Swapping side chains on a minibinder against CGI121

The target is CGI121, a subunit of the EKC/KEOPS complex from Candida glabrata: MNFKIPQFPDFEISITAFENVTNSESIRSKVATLPYAFLDARMIYSQEQLYAALYRVLVEQNYNKLRTKTIHSEIMLCLSPTSNIGDAFKKFGIKEDSSTVICLHIKDRSDEPELPSLSSIVEGQEISLSKEFINQHRDIGMVGHVYKINGEMIENSTEDQVSSMIVNMIQLRGL

The starting binder has 84 residues: GFNLDGPIDPNNPDDRAYLEYAADLLVLGAKEYFKEKKKTKDKKALRKIRRPLKRLIKKVLKFDFIRESIEPEDLKLMIDVIND

Predicted structure:
């Protein structure tokens, strides 16, 4: 799926999902040299969570506040409820055993770099990102642990309420 | 780094830039709060979202130059969080 965030018209965001991925260890070993972010789909609770992290990445870029080496690696930090870079990569990034993966590219429209093909990088079934994909693959227990949303609150809240709490933490971190 | 809980000098260009950065982040938070409020009347869940957001919005909107720099419809949402 491709879209723009209205406040940042010079950027276009591409999101591609993969199921049945068999080479996550290989991808993980070379991800630092690729113009992509690869996320473990288990840690993505909602489309709104992804949007909030992407919005914050572009705000950080706009104010020259990137804390990681690339705009793509910054996505993982912006998803994180804490400011620890290594922890964010460990918790949100592709893992050796990831079987379901979300791949992101942020294109600067003023820049025309040639992208390596995802079909040459990922051994798995390409699928469109959807609410159904996210709901099928998320691990609510892992998400709750990382964002420190206790089991009682998750049980007593709707999915939209939990999503809004996560968005809130992404947007307010460090303020 | 700088944060909104520390001293803020509105005459310092770096502090002004930080306030603008913070305002841009808080606009999305305000939009998300009212999106959720339209879906539910669960006051406990809404309060958990609103309280930290309100506190930070109030700090940023103290400054005239910030209120003047925000698009009118976004400013209304931020004020509506405070008054909700």
């Amino acid at each position: 799926m491709n879209f723009k965030i209205p406040q940042f018209p010079d950027f276009e965001i591409s999101i591609t999902a993969f199921e049945n991925v068999t080479n996550s260890e290989s991808i993980r070993s070379k991800v630092a040299t690729l113009p992509y972010a690869f996320l473990d789909a288990r840690m993505i609770y909602s489309q709104e969570q992804l949007y909030a992290a992407l919005y914050r990445v572009l705000v950080e870029q706009n104010y020259n506040k990137l804390r990681t080496k690339t705009i793509h690696s910054e996505i993982m930090l912006c998803l994180s409820p804490t400011s620890n870079i290594g922890d964010a990569f460990k918790k949100f990034g592709i893992k050796e055993d990831s079987s379901t993966v979300i791949c992101l590219h942020i294109k600067d429209r003023s820049d025309e770099p040639e992208l390596p093909s995802l079909s040459s990088i990922v051994e798995g079934q390409e699928i469109s990102l959807s609410k159904e994909f996210i709901n099928q693959h998320r691990d609510i227990g892992m998400v709750g642990h990382v964002y420190k949303i206790n089991g009682e609150m998750i049980e007593n809240s709707t999915e939209d309420q939990v999503s809004s709490m996560i968005v809130n933490m992404i947007q307010l971190r460090g303020l | 780094g700088f944060n909104l809980d520390g001293p803020i000098d509105p005459n310092n260009p770096d502090d002004r830039a930080y306030l603008e950065y913070a305002a841009d982040l808080l606009v999305l938070g305000a939009k998300e709060y009212f999106k959720e409020k339209k879906k539910t009347k669960d006051k406990k869940a809404l309060r958990k979202i609103r309280r930290p957001l309100k506190r930070l919005i109030k700090k940023v909107l103290k400054f005239d130059f910030i209120r003047e720099s925000i698009e009118p419809e976004d400013l209304k949402l931020m004020i509506d969080v405070i008054n909700d």

The site is mostly helical. Binder helix 1 lies across target Y55, V59, Y63 and L175 and reaches toward target D160, while helix 2 meets target S164, M165, N168 and L172. All structures here are computed, and every verdict on binding is a prediction drawn from a modeled interface, not a measurement.

Each step is compared with the working design, the best so far. Its swaps are discarded unless they improve on that design.

Step 1 combines E20K, A22V and I49E, and predicted affinity decreases sharply. The original residues touch target Y63, L175 and the patch around M165, respectively. The variant cannot be placed reliably, so there are no new contacts to explain the loss.

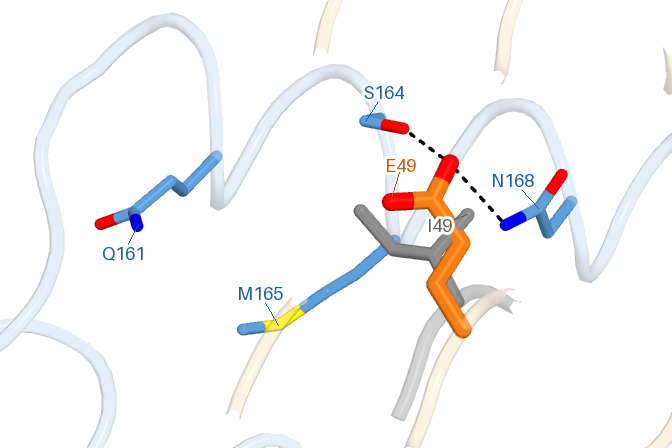
I49E near target Q161, S164, M165 and N168, with the old side chain gray, the new one orange and target residues blue. Only one of the repeated predictions is pictured each time, with dashes for its possible hydrogen bonds; the discussion ignores those that don't recur across predictions.

Step 2, with Y18W, E32W and P52Y, comes out far behind in the prediction. Binder Y18 and E32 ordinarily hydrogen-bond to the target's G174 backbone and S164, respectively, and P52 rests on target L172. Three larger rings may be hard to accommodate, but no dependable pose shows this.

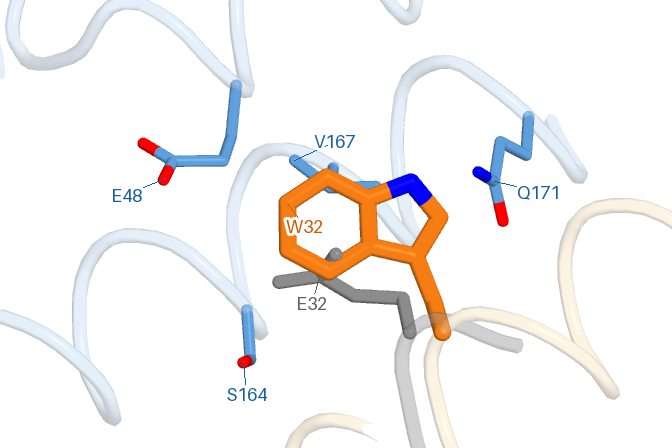
E32W with target E48, S164, V167 and Q171.

Step 3 tries L26M and L53T, and predicted binding is greatly reduced. Binder L26 sits against target L175, while L53 grazes target N168 and L172. The new placement is uncertain; losing the leucines might disturb these contacts or the binder's own packing.

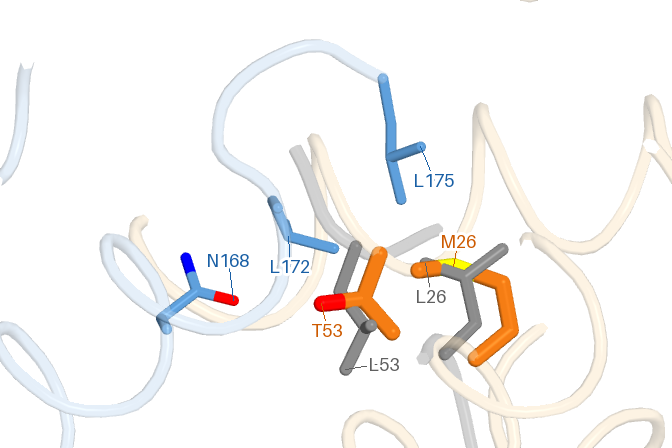
L26M and L53T with target N168, L172 and L175.

With L25E and D42N in step 4, predicted affinity again decreases steeply. Binder L25 nestles among target R56, V59 and L175, whereas loop residue D42 is peripheral. A charge in that largely nonpolar spot is a plausible cause, though the swaps are not separated and the resulting pose is unreliable.

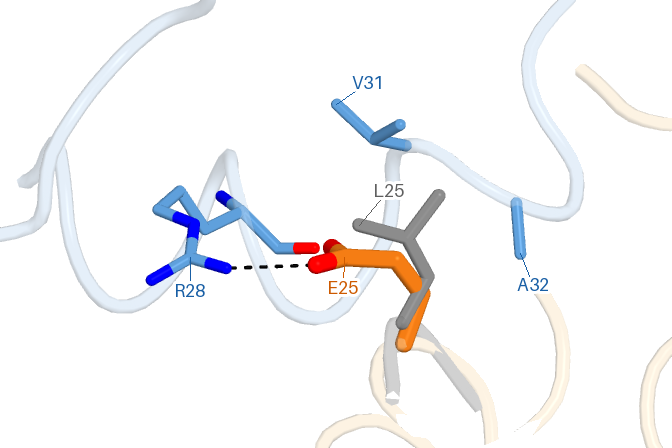
L25E with target R28, V31 and A32, the old binder overlaid on the new pose.

Step 5 puts A45F and P52Y into helix 2 and falls far behind in the prediction. The small original residues fit against target Q161 and L172, and the variant finds no convincing pose. Both steps containing P52Y fare badly, which suggests crowding without proving it.

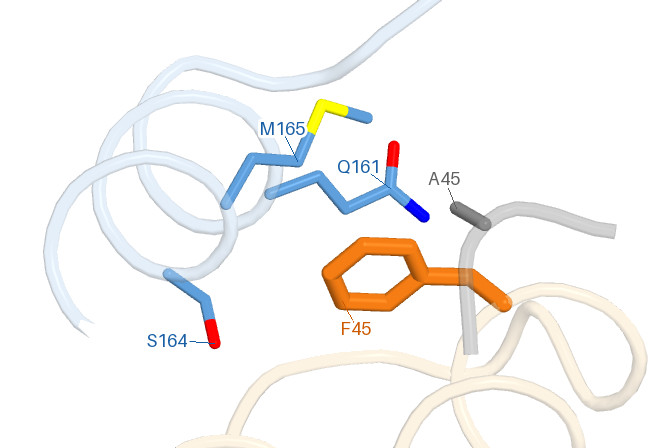
A45F with target Q161, S164 and M165.

In step 6, D24F and E36T reduce predicted binding. Binder T36 removes a negative charge near target D160 and hydrogen-bonds to target S164. On helix 1, F24 lies against target Y55 and V59, but D24's hydrogen bonds to target Y55 and Y63 disappear, and binder L25 loses target R56 and V59. Those losses may outweigh the gains.

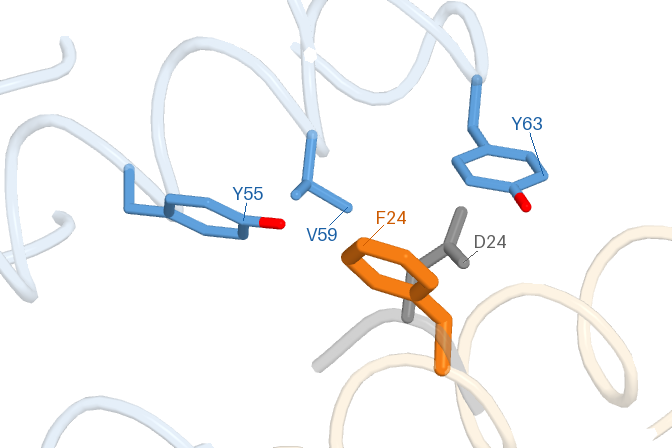
D24F with target Y55, V59 and Y63.

Step 7 makes E20K, I49E and I79E, and predicted affinity increases. Binder K20 stays against target Y63 and adds a hydrogen bond involving the backbone. E49 gives up most of isoleucine's contacts, only brushing target M165, while binder R50 engages target S164 and N168 and binder L53 settles on target L172. Helix 2 may be seated better, although E79, on helix 4 without steady target contact, could contribute indirectly. All three swaps enter the working design. Two also appear in step 1, so a losing combination does not condemn its members.

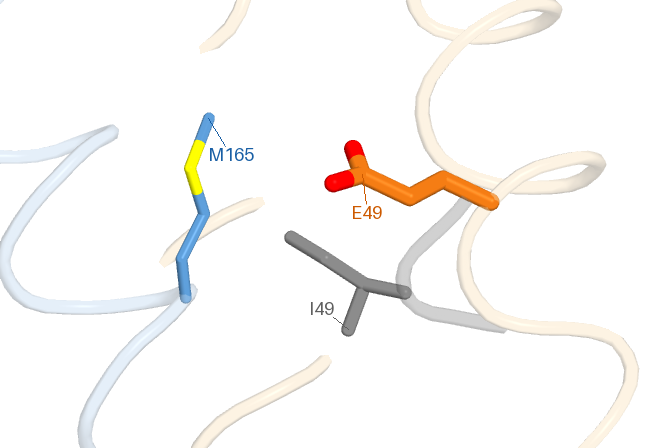
I49E with target M165, the old binder overlaid on the new pose.

Step 8 pairs L28A with K39R, and predicted affinity decreases. On helix 1, L28 spans target A52, Y55 and Q171, but alanine reaches only Y55. Binder R39 forms a salt bridge with target E48 instead of D160, and binder R50 loses its new contacts. Either the thinner packing or the redirected charge could be responsible.

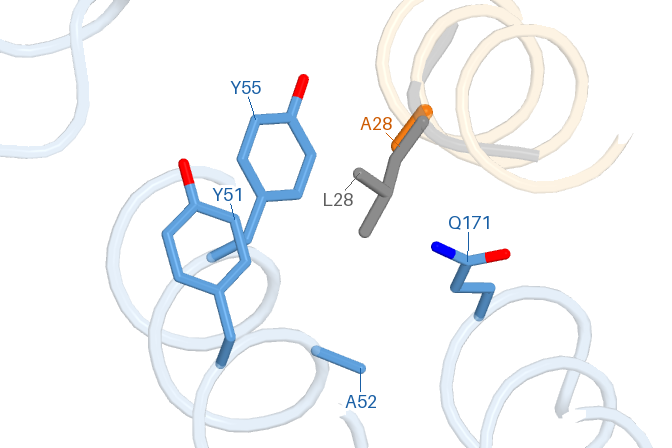
L28A with target Y51, A52, Y55 and Q171.

After A22V and F34K in step 9, both on helix 1, predicted binding is improved. Valine presses on target L175, which alanine only skims, and binder L28 gains target Y51. Meanwhile, binder Y21 loses its hydrogen bond to target R56, and binder L26 leaves target L175. Position 34 has no lasting target contact either way. Valine's added nonpolar surface is a plausible explanation, but it is not tested alone. Both swaps are kept.

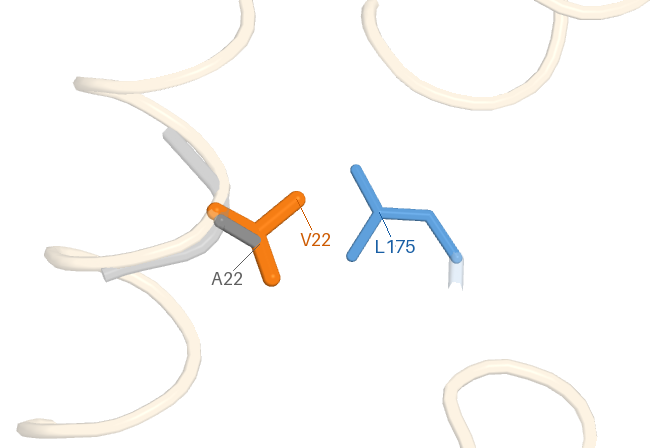
A22V with target L175.

Step 10 brings D74N and L77Q to helix 4 and comes out ahead in the prediction. Position 74 grazes target Q7 before and after, and position 77 stays off the interface. One swap removes a charge and the other adds polarity, but the contacts do not explain the gain. Both are carried forward.

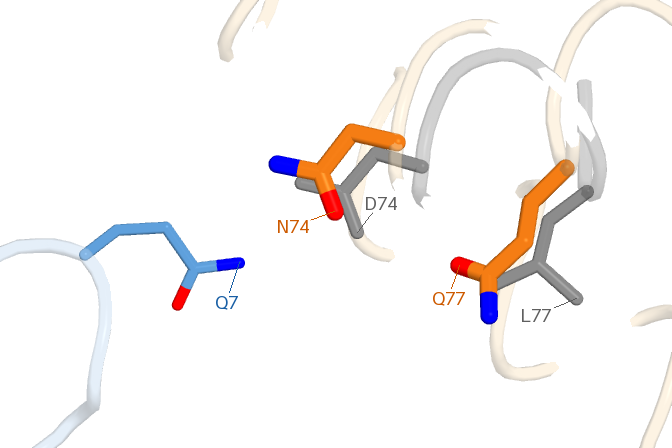
D74N and L77Q with target Q7.

With K20Y and E49M in step 11, predicted binding is slightly reduced. The binder adopts another pose, in which neither new residue holds the target. K20's interactions with target Y63 are lost, but the wider rearrangement makes the small decline hard to assign.

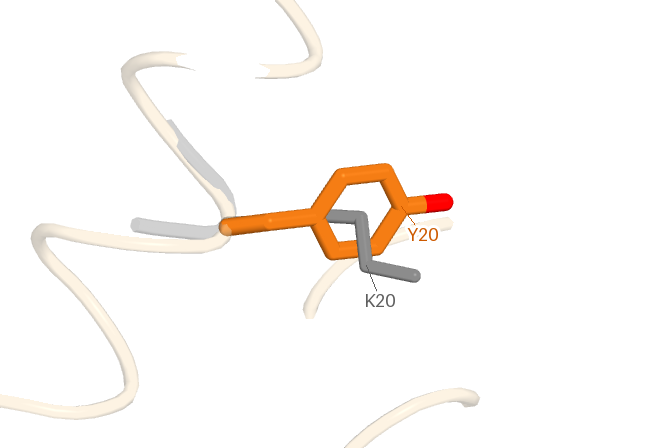
K20Y, with the old binder overlaid on the new pose and no target residue near enough to draw.

Step 12, Y21F with V27I, leaves predicted binding essentially unchanged. Binder Y21 lies along target V59, E60, Y63 and K65 and hydrogen-bonds to E60. Phenylalanine lacks the hydroxyl and, in a different pose, meets target F89, while position 27 loses its faint contacts. A similar outcome can thus hide a different interface. Neither swap is kept.

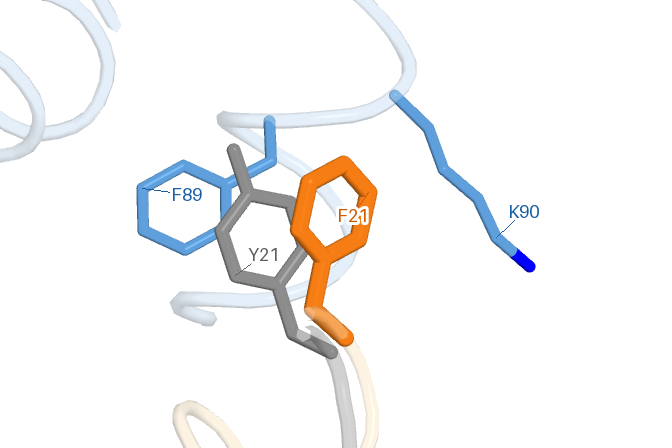
Y21F with target F89 and K90, the old binder overlaid on the new pose.

Step 13 tries Y21R and V27M, and predicted affinity decreases sharply. Arginine keeps tyrosine's neighbors and forms a salt bridge with target E60, but approaches the positive target R56. Binder M27, like valine, only skims target Q7 and Y55. Binder K20 and D24 each lose an interaction with target Y63, and binder E36 loses a hydrogen bond to target S164. Repulsion and these losses may both contribute.

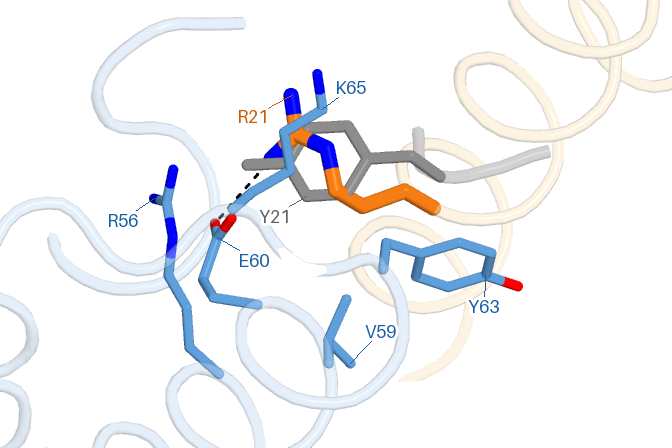
Y21R with target R56, V59, E60, Y63 and K65.

Step 14 combines Y21R with K31F and I82L and comes out about level in the prediction. Binder R21 again sits near both target R56 and E60, so repulsion alone cannot explain the previous drop. Position 31 still grazes target Q7, and position 82 stays off the interface, leaving it unclear why this set is tolerated. The working design stands.

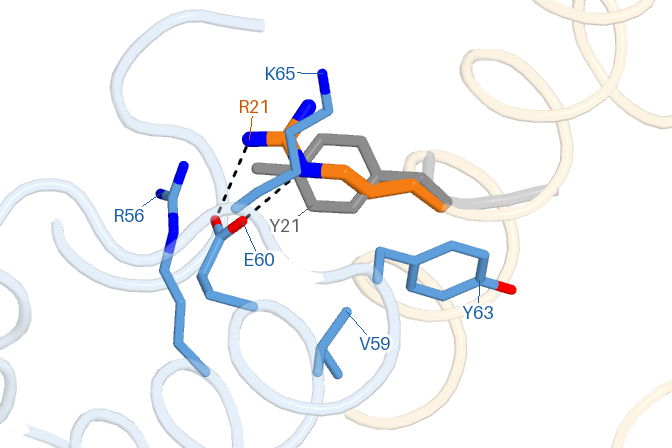
Y21R among target R56, V59, E60, Y63 and K65.

In step 15, K20R, D24E and L28P reduce predicted binding. The pose changes: binder positions 20 and 24 let go of target Y63, and position 28 leaves the patch around target Y55 for target S29. Proline cannot donate a backbone hydrogen bond and may distort helix 1, though the other swaps could matter too.

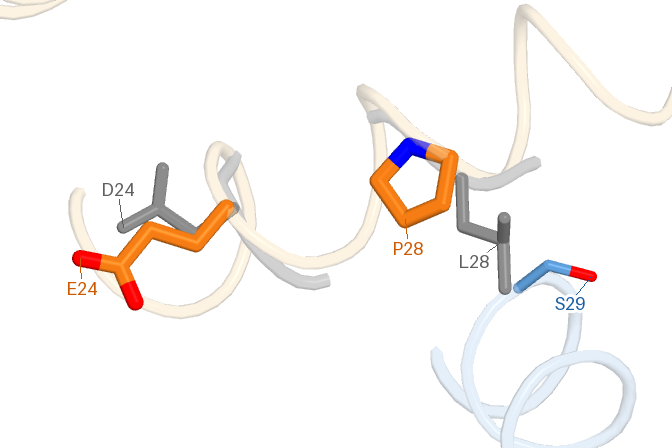
L28P and D24E with target S29, the old binder overlaid on the new pose.

Step 16, with D14E and Y21R, lands far behind in the prediction. Binder D14 has no stable target contact to lose, whereas Y21 covers the patch around target E60. Without a trustworthy pose, the loss goes unexplained.

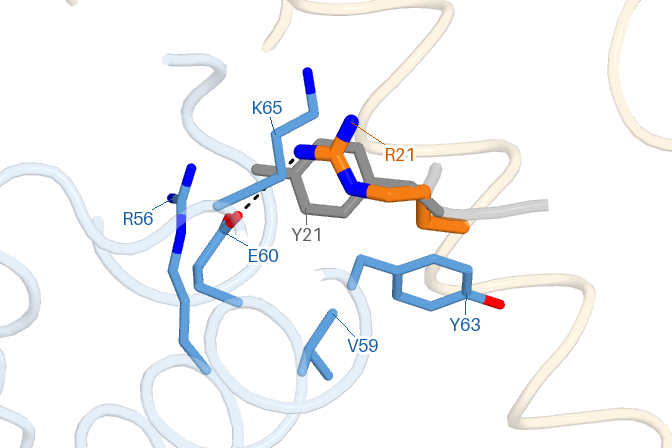
Y21R alongside target R56, V59, E60, Y63 and K65.

The best design is the one from step 10, carrying E20K, A22V, F34K, I49E, D74N, L77Q and I79E. Its predicted binding is greatly improved over the start, and its interface is modeled with confidence.

Its sequence is: GFNLDGPIDPNNPDDRAYLKYVADLLVLGAKEYKKEKKKTKDKKALRKERRPLKRLIKKVLKFDFIRESIEPENLKQMEDVIND

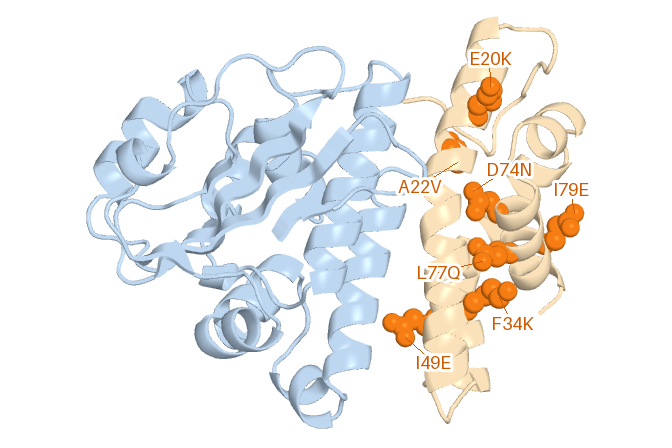
The final complex, with the target pale blue, the binder pale orange and side chains that differ from the start as orange spheres.

The predictions favor a nonpolar face on binder helix 1: V22 against target L175, L25 among target R56, V59 and L175, and L28 across target Y51, A52, Y55 and Q171. From helix 2, L53 and L56 extend this packing over target L172 and L175.

Around that face, they favor residues that combine packing with polar interactions. Binder K20 and D24 hold target Y63, and Y21 offers a ring and a hydrogen bond to target E60. Binder E36 and R50 hydrogen-bond to target S164, and K39 pairs with target D160.

The predictions disfavor combinations that put a charge at binder position 25, alanine or proline at 28, or aromatic rings at 24 or 52, and no set with arginine at 21 comes out ahead. Because every swap arrives with others, these are tendencies to test singly, and positions off the interface deserve testing too.